# Variants of a nanobody designed against a SnoaL-like domain-containing protein

Target, a SnoaL-like domain-containing protein: MSTTADHEQALRSILDEWKAAVDAHAPERVAACFTEDAIFQGLHPHTVGRPGIAAYYDSQPLGMTADYRILETRQPADNLVLGYLSVDFAFTDRPTLTVNLSVLVERTPQGRLISHYQVSRLG

Starting nanobody, numbered sequentially along the chain: QVQLVESGGGLVQPGGSLRLSCAASGFTFEDYNMNWVRQPPGKGLEWVSGITAGTGRKTYADSVEGRFTIIRDNDKKMVYLQMTSLKTEDTAVYYCARELEFDADTYEFIFDVEGQGTQVTVSS

Folding the sequences together gives this model.
């Protein structure tokens, strides 16, 4: 039933919208990519829920864009896809920041949304 | 001990070209993202361009995109900045720098600026 291509499609269905919202510097639109109780950790201490996610992205430098690559996928449950990604955050006036990102994407009645988002840096 | 030696600066007219060089020693060059930063007269340092250690991905400040090209040579431990279509606002002392740390609170990178730099003057 489930293939690597199916997992990637599930991830891209929400990650492409996440990227579009990040690139547009649209913090509430970014937050709408997440479930209402999502656990989120970018480069700051974690937050739960959409208001904290919107505040995090509102604080980002104007002109920041994101490009992601899917490195690994897993399906821990029928309604979940785990994605492990590399993300490049590009800026207009400083070097690109590359992070690893783990996301858990959940199938909900409202569509696929991110329920857990965890950044790590390699160095 | 870490050394970064910049060269290739000079006086050029607007529209001209220059190629800056940076010779690196005293560290494992291939492990570090390398960057060019510049200090215009009476101003602080500003980032110009960077190149990653692994994939060699090149990035540029908006003000120089399309005009400057960064190149690294891991075998020779060299970084270059090919500058074309130079403008008077490009006048600055240019430094090469190792990328050291990222500050997640300010979203700024910390650069290791060890060299004396090389002066680029663009004037008619």
């Amino acid at each position: 039933m489930s293939t690597t291509a199916d997992h990637e499609q599930a991830l891209r269905s929400i990650l492409d919208e996440w990227k579009a919202a990040v690139d547009a510097h649209a913090p509430e639109r970014v937050a709408a990519c997440f479930t209402e109780d999502a656990i989120f950790q970018g480069l700051h201490p974690h937050t739960v829920g959409r208001p904290g996610i919107a505040a995090y992205y509102d604080s980002q430098p104007l002109g920041m864009t994101a490009d992601y690559r899917i490195l690994e996928t897993r399906q821990p449950a029928d309604n979940l896809v785990l994605g492990y990604l590399s993300v490049d955050f590009a800026f207009t006036d400083r070097p690109t920041l590359t992070v690893n990102l783990s996301v858990l994407v959940e199938r909900t009645p409202q569509g696929r949304l991110i329920s857990h988002y965890q950044v790590s840096r390699l160095g | 001990q870490v050394q970064l030696v910049e060269s290739g600066g000079g006086l050029v007219q607007p529209g001209g070209s220059l190629r800056l060089s940076c010779a690196a020693s005293g560290f494992t060059f291939e492990d570090y993202n390398m960057n060019w930063v510049r200090q215009p007269p009476g101003k602080g340092l500003e980032w110009v361009s960077g190149i990653t250690a692994g994939t060699g991905r090149k990035t540029y400040a908006d003000s120089v995109e399309g005009r400057f090209t960064i190149i690294r040579d891991n075998d020779k431990k060299m970084v270059y900045l090919q500058m074309t279509s130079l403008k008077t606002e490009d006048t600055a002392v240019y430094y090469c720098a190792r990328e050291l740390e990222f500050d997640a609170d300010t979203y700024e990178f910390i650069f290791d600026v060890e060299g004396q730099g090389t002066q680029v003057t663009v004037s008619s």

All structures and outcomes here are computed predictions, untested by experiment.

## F102L

The predicted outcome of F102L for target engagement is a large loss relative to the starting design. Binder F102 rests against target L43, L97 and R121, whereas the leucine variant cannot be placed reliably on the target. Leucine is also hydrophobic, so the loss suggests that this site needs the breadth or flatness of a ring. The starting design remains the current lead.

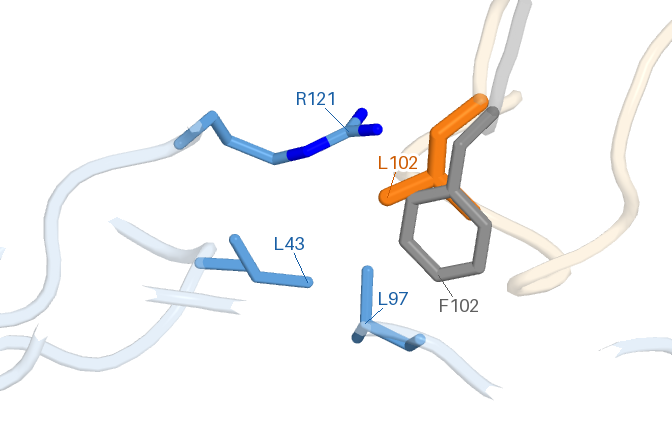
F102L beside target L43, L97 and R121, with the old side chain in gray, the new one in orange and target residues in blue. The close-ups each come from a single predicted structure, whose polar contacts are dashed; the text follows the consensus of the predictions, so the two can differ.

## Y107L

In a word, the prediction for Y107L is worse. Binder Y107 contacts target L43, Q60, P61 and F91, hydrogen-bonds to Y56 and Q60, and forms a backbone hydrogen bond with R94. The variant has no dependable binding geometry, possibly because the smaller leucine fills this largely nonpolar site less well. The mutation is not kept.

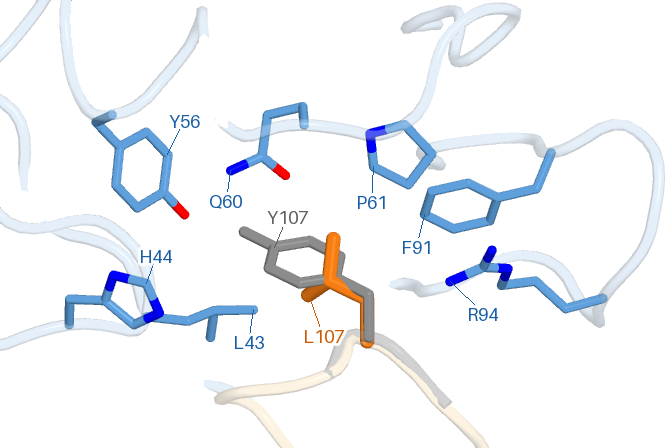
Y107L with target L43, Y56, Q60, P61, F91 and R94.

## Y107Q

The model output for Y107Q is severely impaired binding. Glutamine can form hydrogen bonds, but it lacks the ring that tyrosine lays against target L43, P61 and F91. No convincing complex emerges, and the loss of nonpolar surface is a likely cause. The current lead retains Y107.

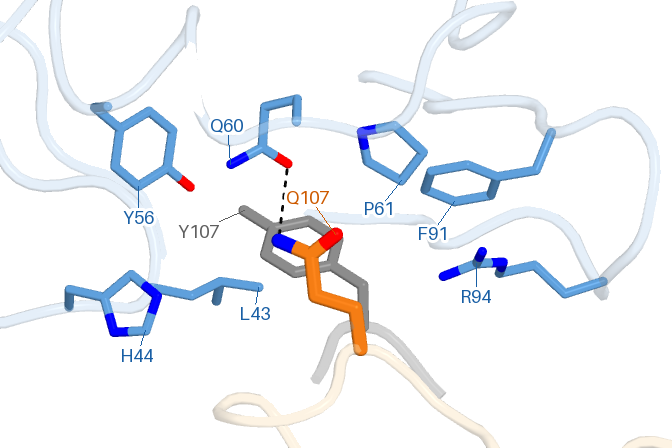
Y107Q among target L43, Y56, Q60, P61, F91 and R94.

## F102N

In this binder, F102N is predicted to reduce binding sharply. A short polar amide replaces the ring that covers target L43 and L97, and the binder's position becomes uncertain. Asparagine is costly to remove from water and probably gains little beside leucine side chains. F102 stays.

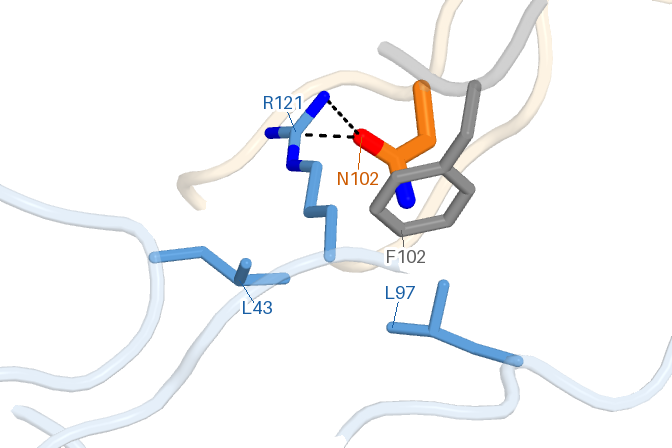
F102N with target L43, L97 and R121.

## F109E

The computed outcome of F109E is a large loss of target engagement. Binder F109 lies along target R94, P95 and L97. Glutamate could in principle pair with the arginine, but the variant yields no reliable structure to support such a pairing. A carboxylate is probably a poor cover for the proline and leucine, and the mutation is dropped.

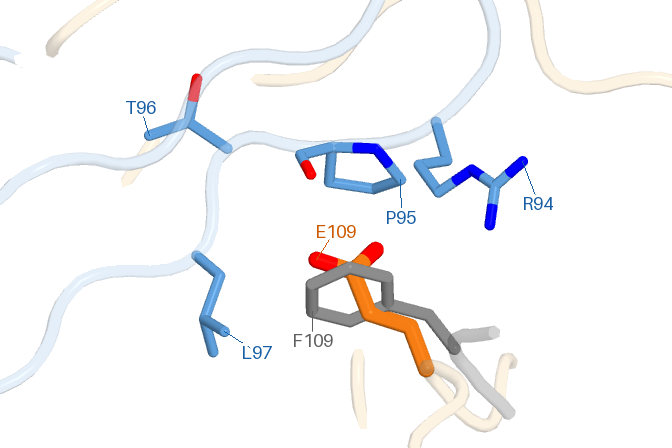
F109E, laid onto the earlier design's pose, with target R94, P95, T96 and L97.

## A104W

Put briefly, A104W is predicted to be far worse. Binder A104 makes a backbone hydrogen bond to target H44, which requires a close approach. The tryptophan variant has no well-defined placement, perhaps because its bulky indole crowds the neighboring surface. The current lead keeps alanine.

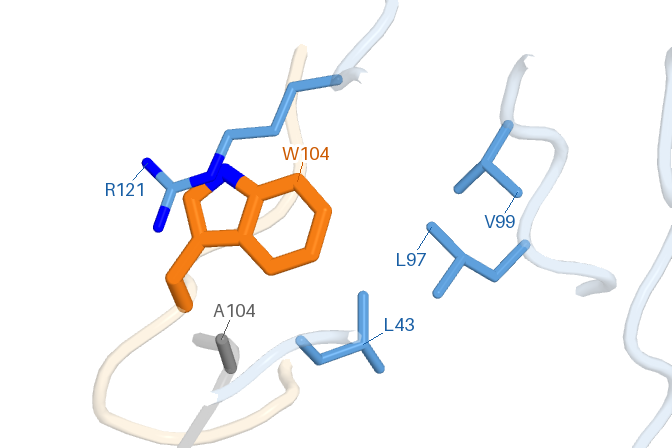
A104W with target L43, L97, V99 and R121.

## F109Y

For F109Y, the model indicates impaired binding. The mutation adds only a hydroxyl to the ring that meets target R94, P95 and L97, yet the complex is no longer modelled with confidence. The hydroxyl may lack room or a partner. The loss is milder than with glutamate, consistent with some value in keeping the ring, but F109 is retained.

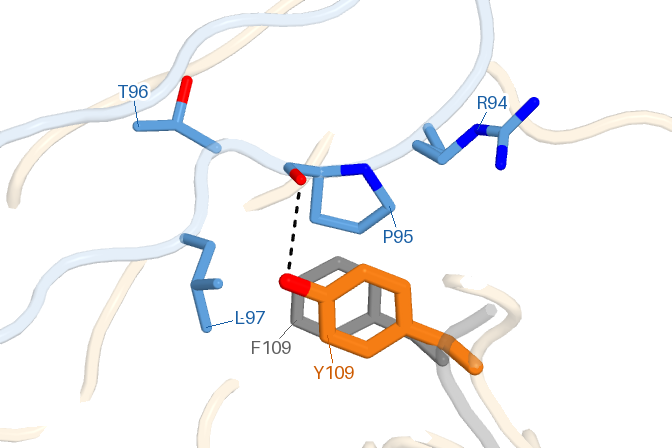
F109Y beside target R94, P95, T96 and L97.

## Y107R

In this nanobody, Y107R greatly reduces predicted binding. A flexible, charged side chain replaces the ring against target L43, Q60, P61 and F91, and no trustworthy arrangement results. Arginine is long, so reach alone appears insufficient, and burying its charge here is probably unfavorable. The variant is set aside.

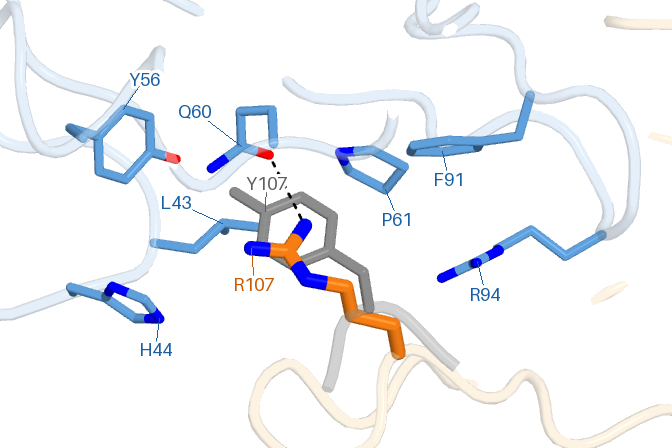
Y107R with target L43, Y56, Q60, P61, F91 and R94.

## Y107G

The expected outcome of Y107G for target engagement is a large loss. Glycine removes the whole side chain and loosens the binder loop. It could still form the backbone hydrogen bond to target R94, but the absence of a credible complex suggests that this bond needs side-chain packing to support it. The current lead is unchanged.

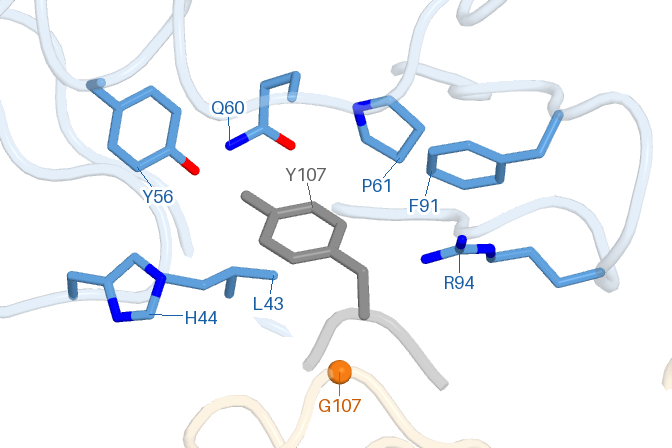
Y107G among target L43, Y56, Q60, P61, F91 and R94.

## F102Y

Summed up in a word, the modelled result of F102Y is worse. The loss is smaller than with leucine or asparagine, which fits a preference for an aromatic ring against target L43, L97 and R121. The added hydroxyl may be hard to accommodate, although the variant's geometry is too uncertain to show how. Phenylalanine is kept.

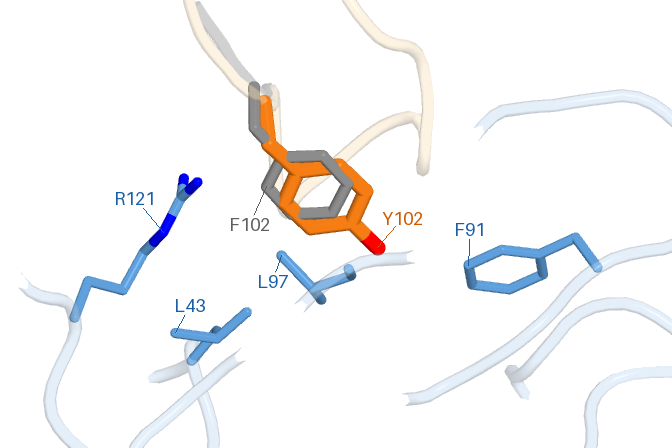
F102Y with target L43, F91, L97 and R121.

## R57H

The model output for R57H is impaired binding. Binder R57 forms a salt bridge with target D88. Histidine is shorter and mostly uncharged at neutral pH, so it probably cannot maintain that pairing, and the variant lacks a clear bound position. R57 stays in the current lead.

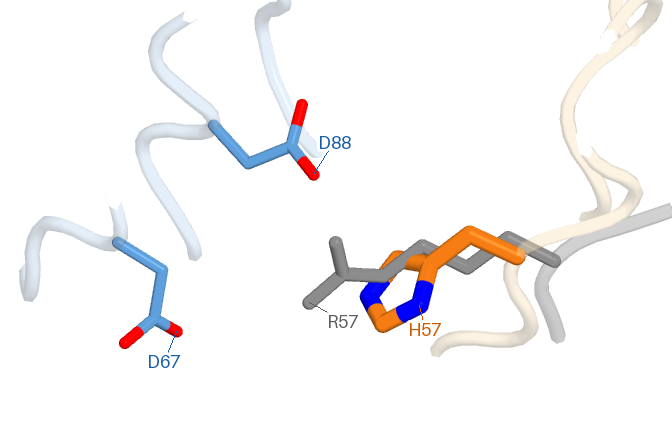
R57H with target D67 and D88.

## Y107F

In this binder, Y107F does not appreciably alter predicted binding. Removing the hydroxyl eliminates the hydrogen bonds to target Y56 and Q60, while the ring still contacts L43, Q60, P61 and F91 and the backbone bond to R94 persists. The ring therefore appears to supply most of what tyrosine contributes. With no gain, the mutation is not carried forward.

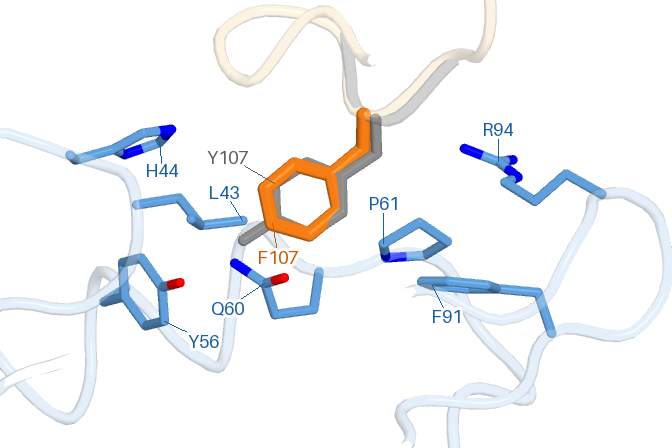
Y107F beside target L43, Y56, Q60, P61, F91 and R94.

## F109L

For engagement of the target, the predicted outcome of F109L is a large loss. The contacts of binder F109 with target R94, P95 and L97 give way to an unresolved binding mode. Leucine fares worse than tyrosine here, suggesting that a broad aromatic face matters more than hydrophobicity alone. F109 remains.

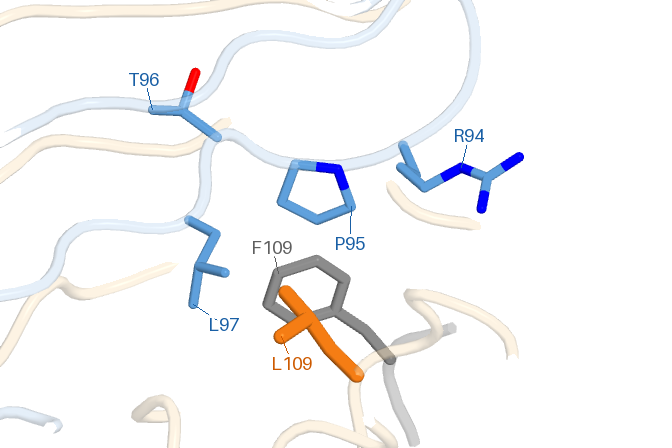
F109L with target R94, P95, T96 and L97.

## A104P

In a word, the prediction for A104P is neutral. Proline preserves the backbone hydrogen bond to target H44 and adds a contact with L43, which brings no evident benefit. Together with the tryptophan variant, this suggests that the position accepts compact side chains. The current lead keeps A104.

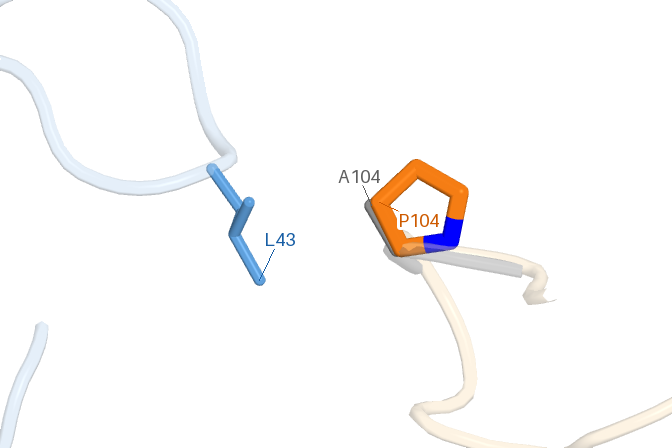
A104P beside target L43.

## D105N

For D105N, the model indicates essentially unaltered binding. Binder D105 only grazes target H44, and asparagine does the same. Because the mutation removes a charge while preserving size, that charge seems to matter little at this edge of the interface. The mutation is not adopted.

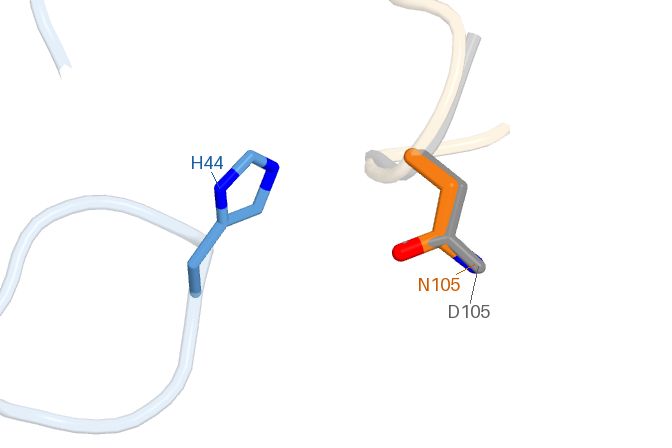
D105N beside target H44.

## Y107W

In this binder, Y107W boosts predicted binding. Tryptophan keeps the contacts with target L43, Q60, P61 and F91 and the backbone hydrogen bond to R94. It gives up the hydrogen bonds to Y56 and Q60, already dispensable in the phenylalanine variant, and now packs against Y56. The larger ring system probably fills the site more completely. This variant becomes the current lead.

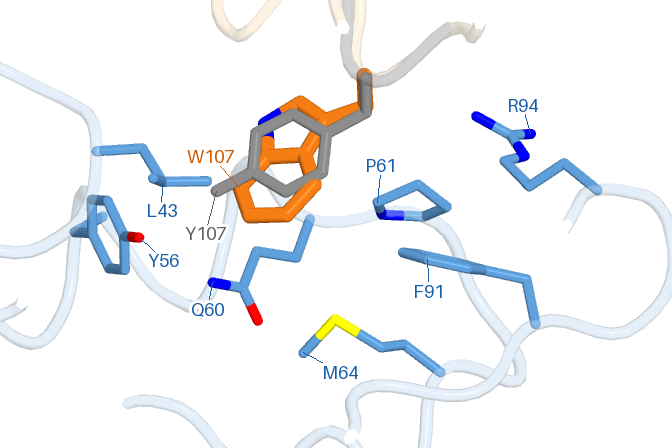
Y107W with target L43, Y56, Q60, P61, M64, F91 and R94.

## W107V

The computed outcome of W107V is a loss of engagement relative to the tryptophan-bearing lead. Valine retains target P61 and F91 and the backbone bond to R94, but no longer packs against L43, Y56 or Q60. Binder E99 also loses its contact with target P95. The short side chain appears unable to span the site, and W107 is kept.

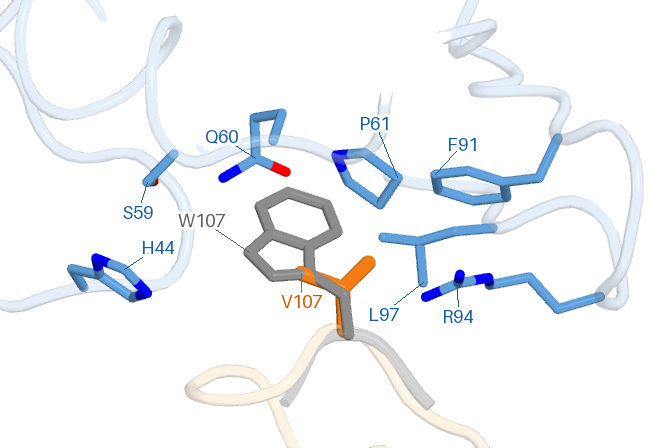
W107V with target H44, S59, Q60, P61, F91, R94 and L97.

## E108N

Summed up in a word, the modelled result of E108N is better. Binder E108 scarcely reaches target R94, whereas asparagine settles against it. Binder F109 gains target T96 and loses R94, binder F102 loses target R121, and binder W107 loses target F91. A small adjustment of the loop may improve the overall fit, but these mixed changes do not clearly explain the gain. The mutation is carried forward alongside W107.

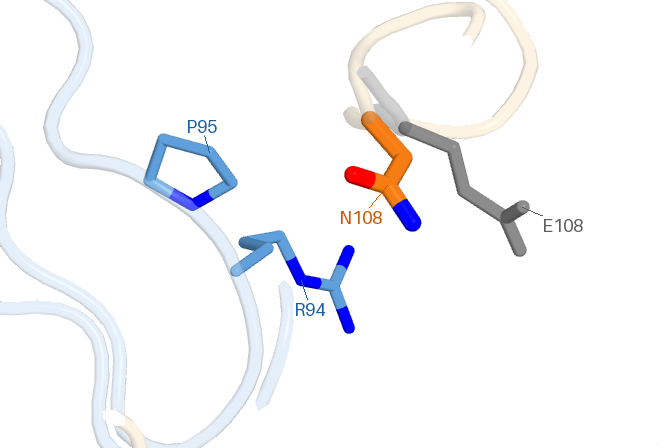
E108N with target R94 and P95.

## Y107W with E108N

The best design overall carries Y107W and E108N: QVQLVESGGGLVQPGGSLRLSCAASGFTFEDYNMNWVRQPPGKGLEWVSGITAGTGRKTYADSVEGRFTIIRDNDKKMVYLQMTSLKTEDTAVYYCARELEFDADTWNFIFDVEGQGTQVTVSS

Its predicted binding is far better than that of the starting design, and its interface is modelled with moderate confidence.

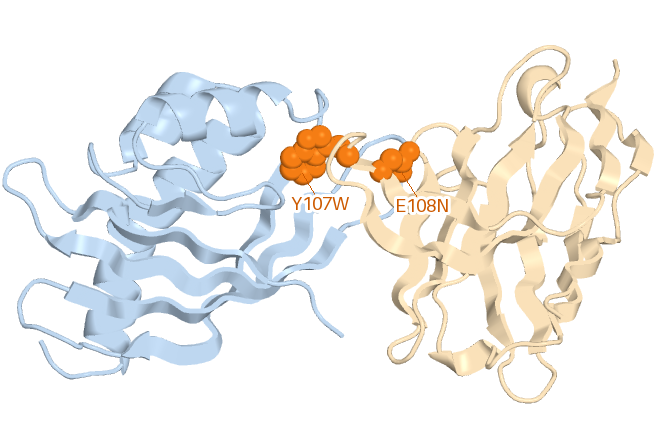
The whole final complex, with the target in pale blue, the binder in pale orange and the side chains changed by Y107W and E108N as orange spheres.

## What the predictions favor

The predictions favor a binder loop that presents aromatic rings at positions 102, 107 and 109. Position 107 does best with tryptophan, which spans target L43, Y56, Q60 and P61 while keeping a backbone hydrogen bond to R94. Tyrosine and phenylalanine serve about equally, so ring surface appears more valuable there than a hydroxyl. Phenylalanine is preferred at 102, against target L43 and L97, and at 109, against target P95, T96 and L97.

Around these rings, the models favor a compact residue at binder position 104, near target L43 and H44, and asparagine over glutamate at 108, despite the positive charge of target R94. Arginine is favored at binder position 57, where it pairs with target D88 and, in the final design, hydrogen-bonds to T98. Position 105 accepts aspartate or asparagine. Binder W47, D62, E99 and F111 also contact the target loop from T92 to P95, although no variant tests them.

The changes to avoid, on these predictions, are non-aromatic residues at binder positions 102, 107 and 109, even hydrophobic leucine; an added ring hydroxyl at 102 or 109; a bulky side chain at 104; and loss of the long, positively charged side chain at 57.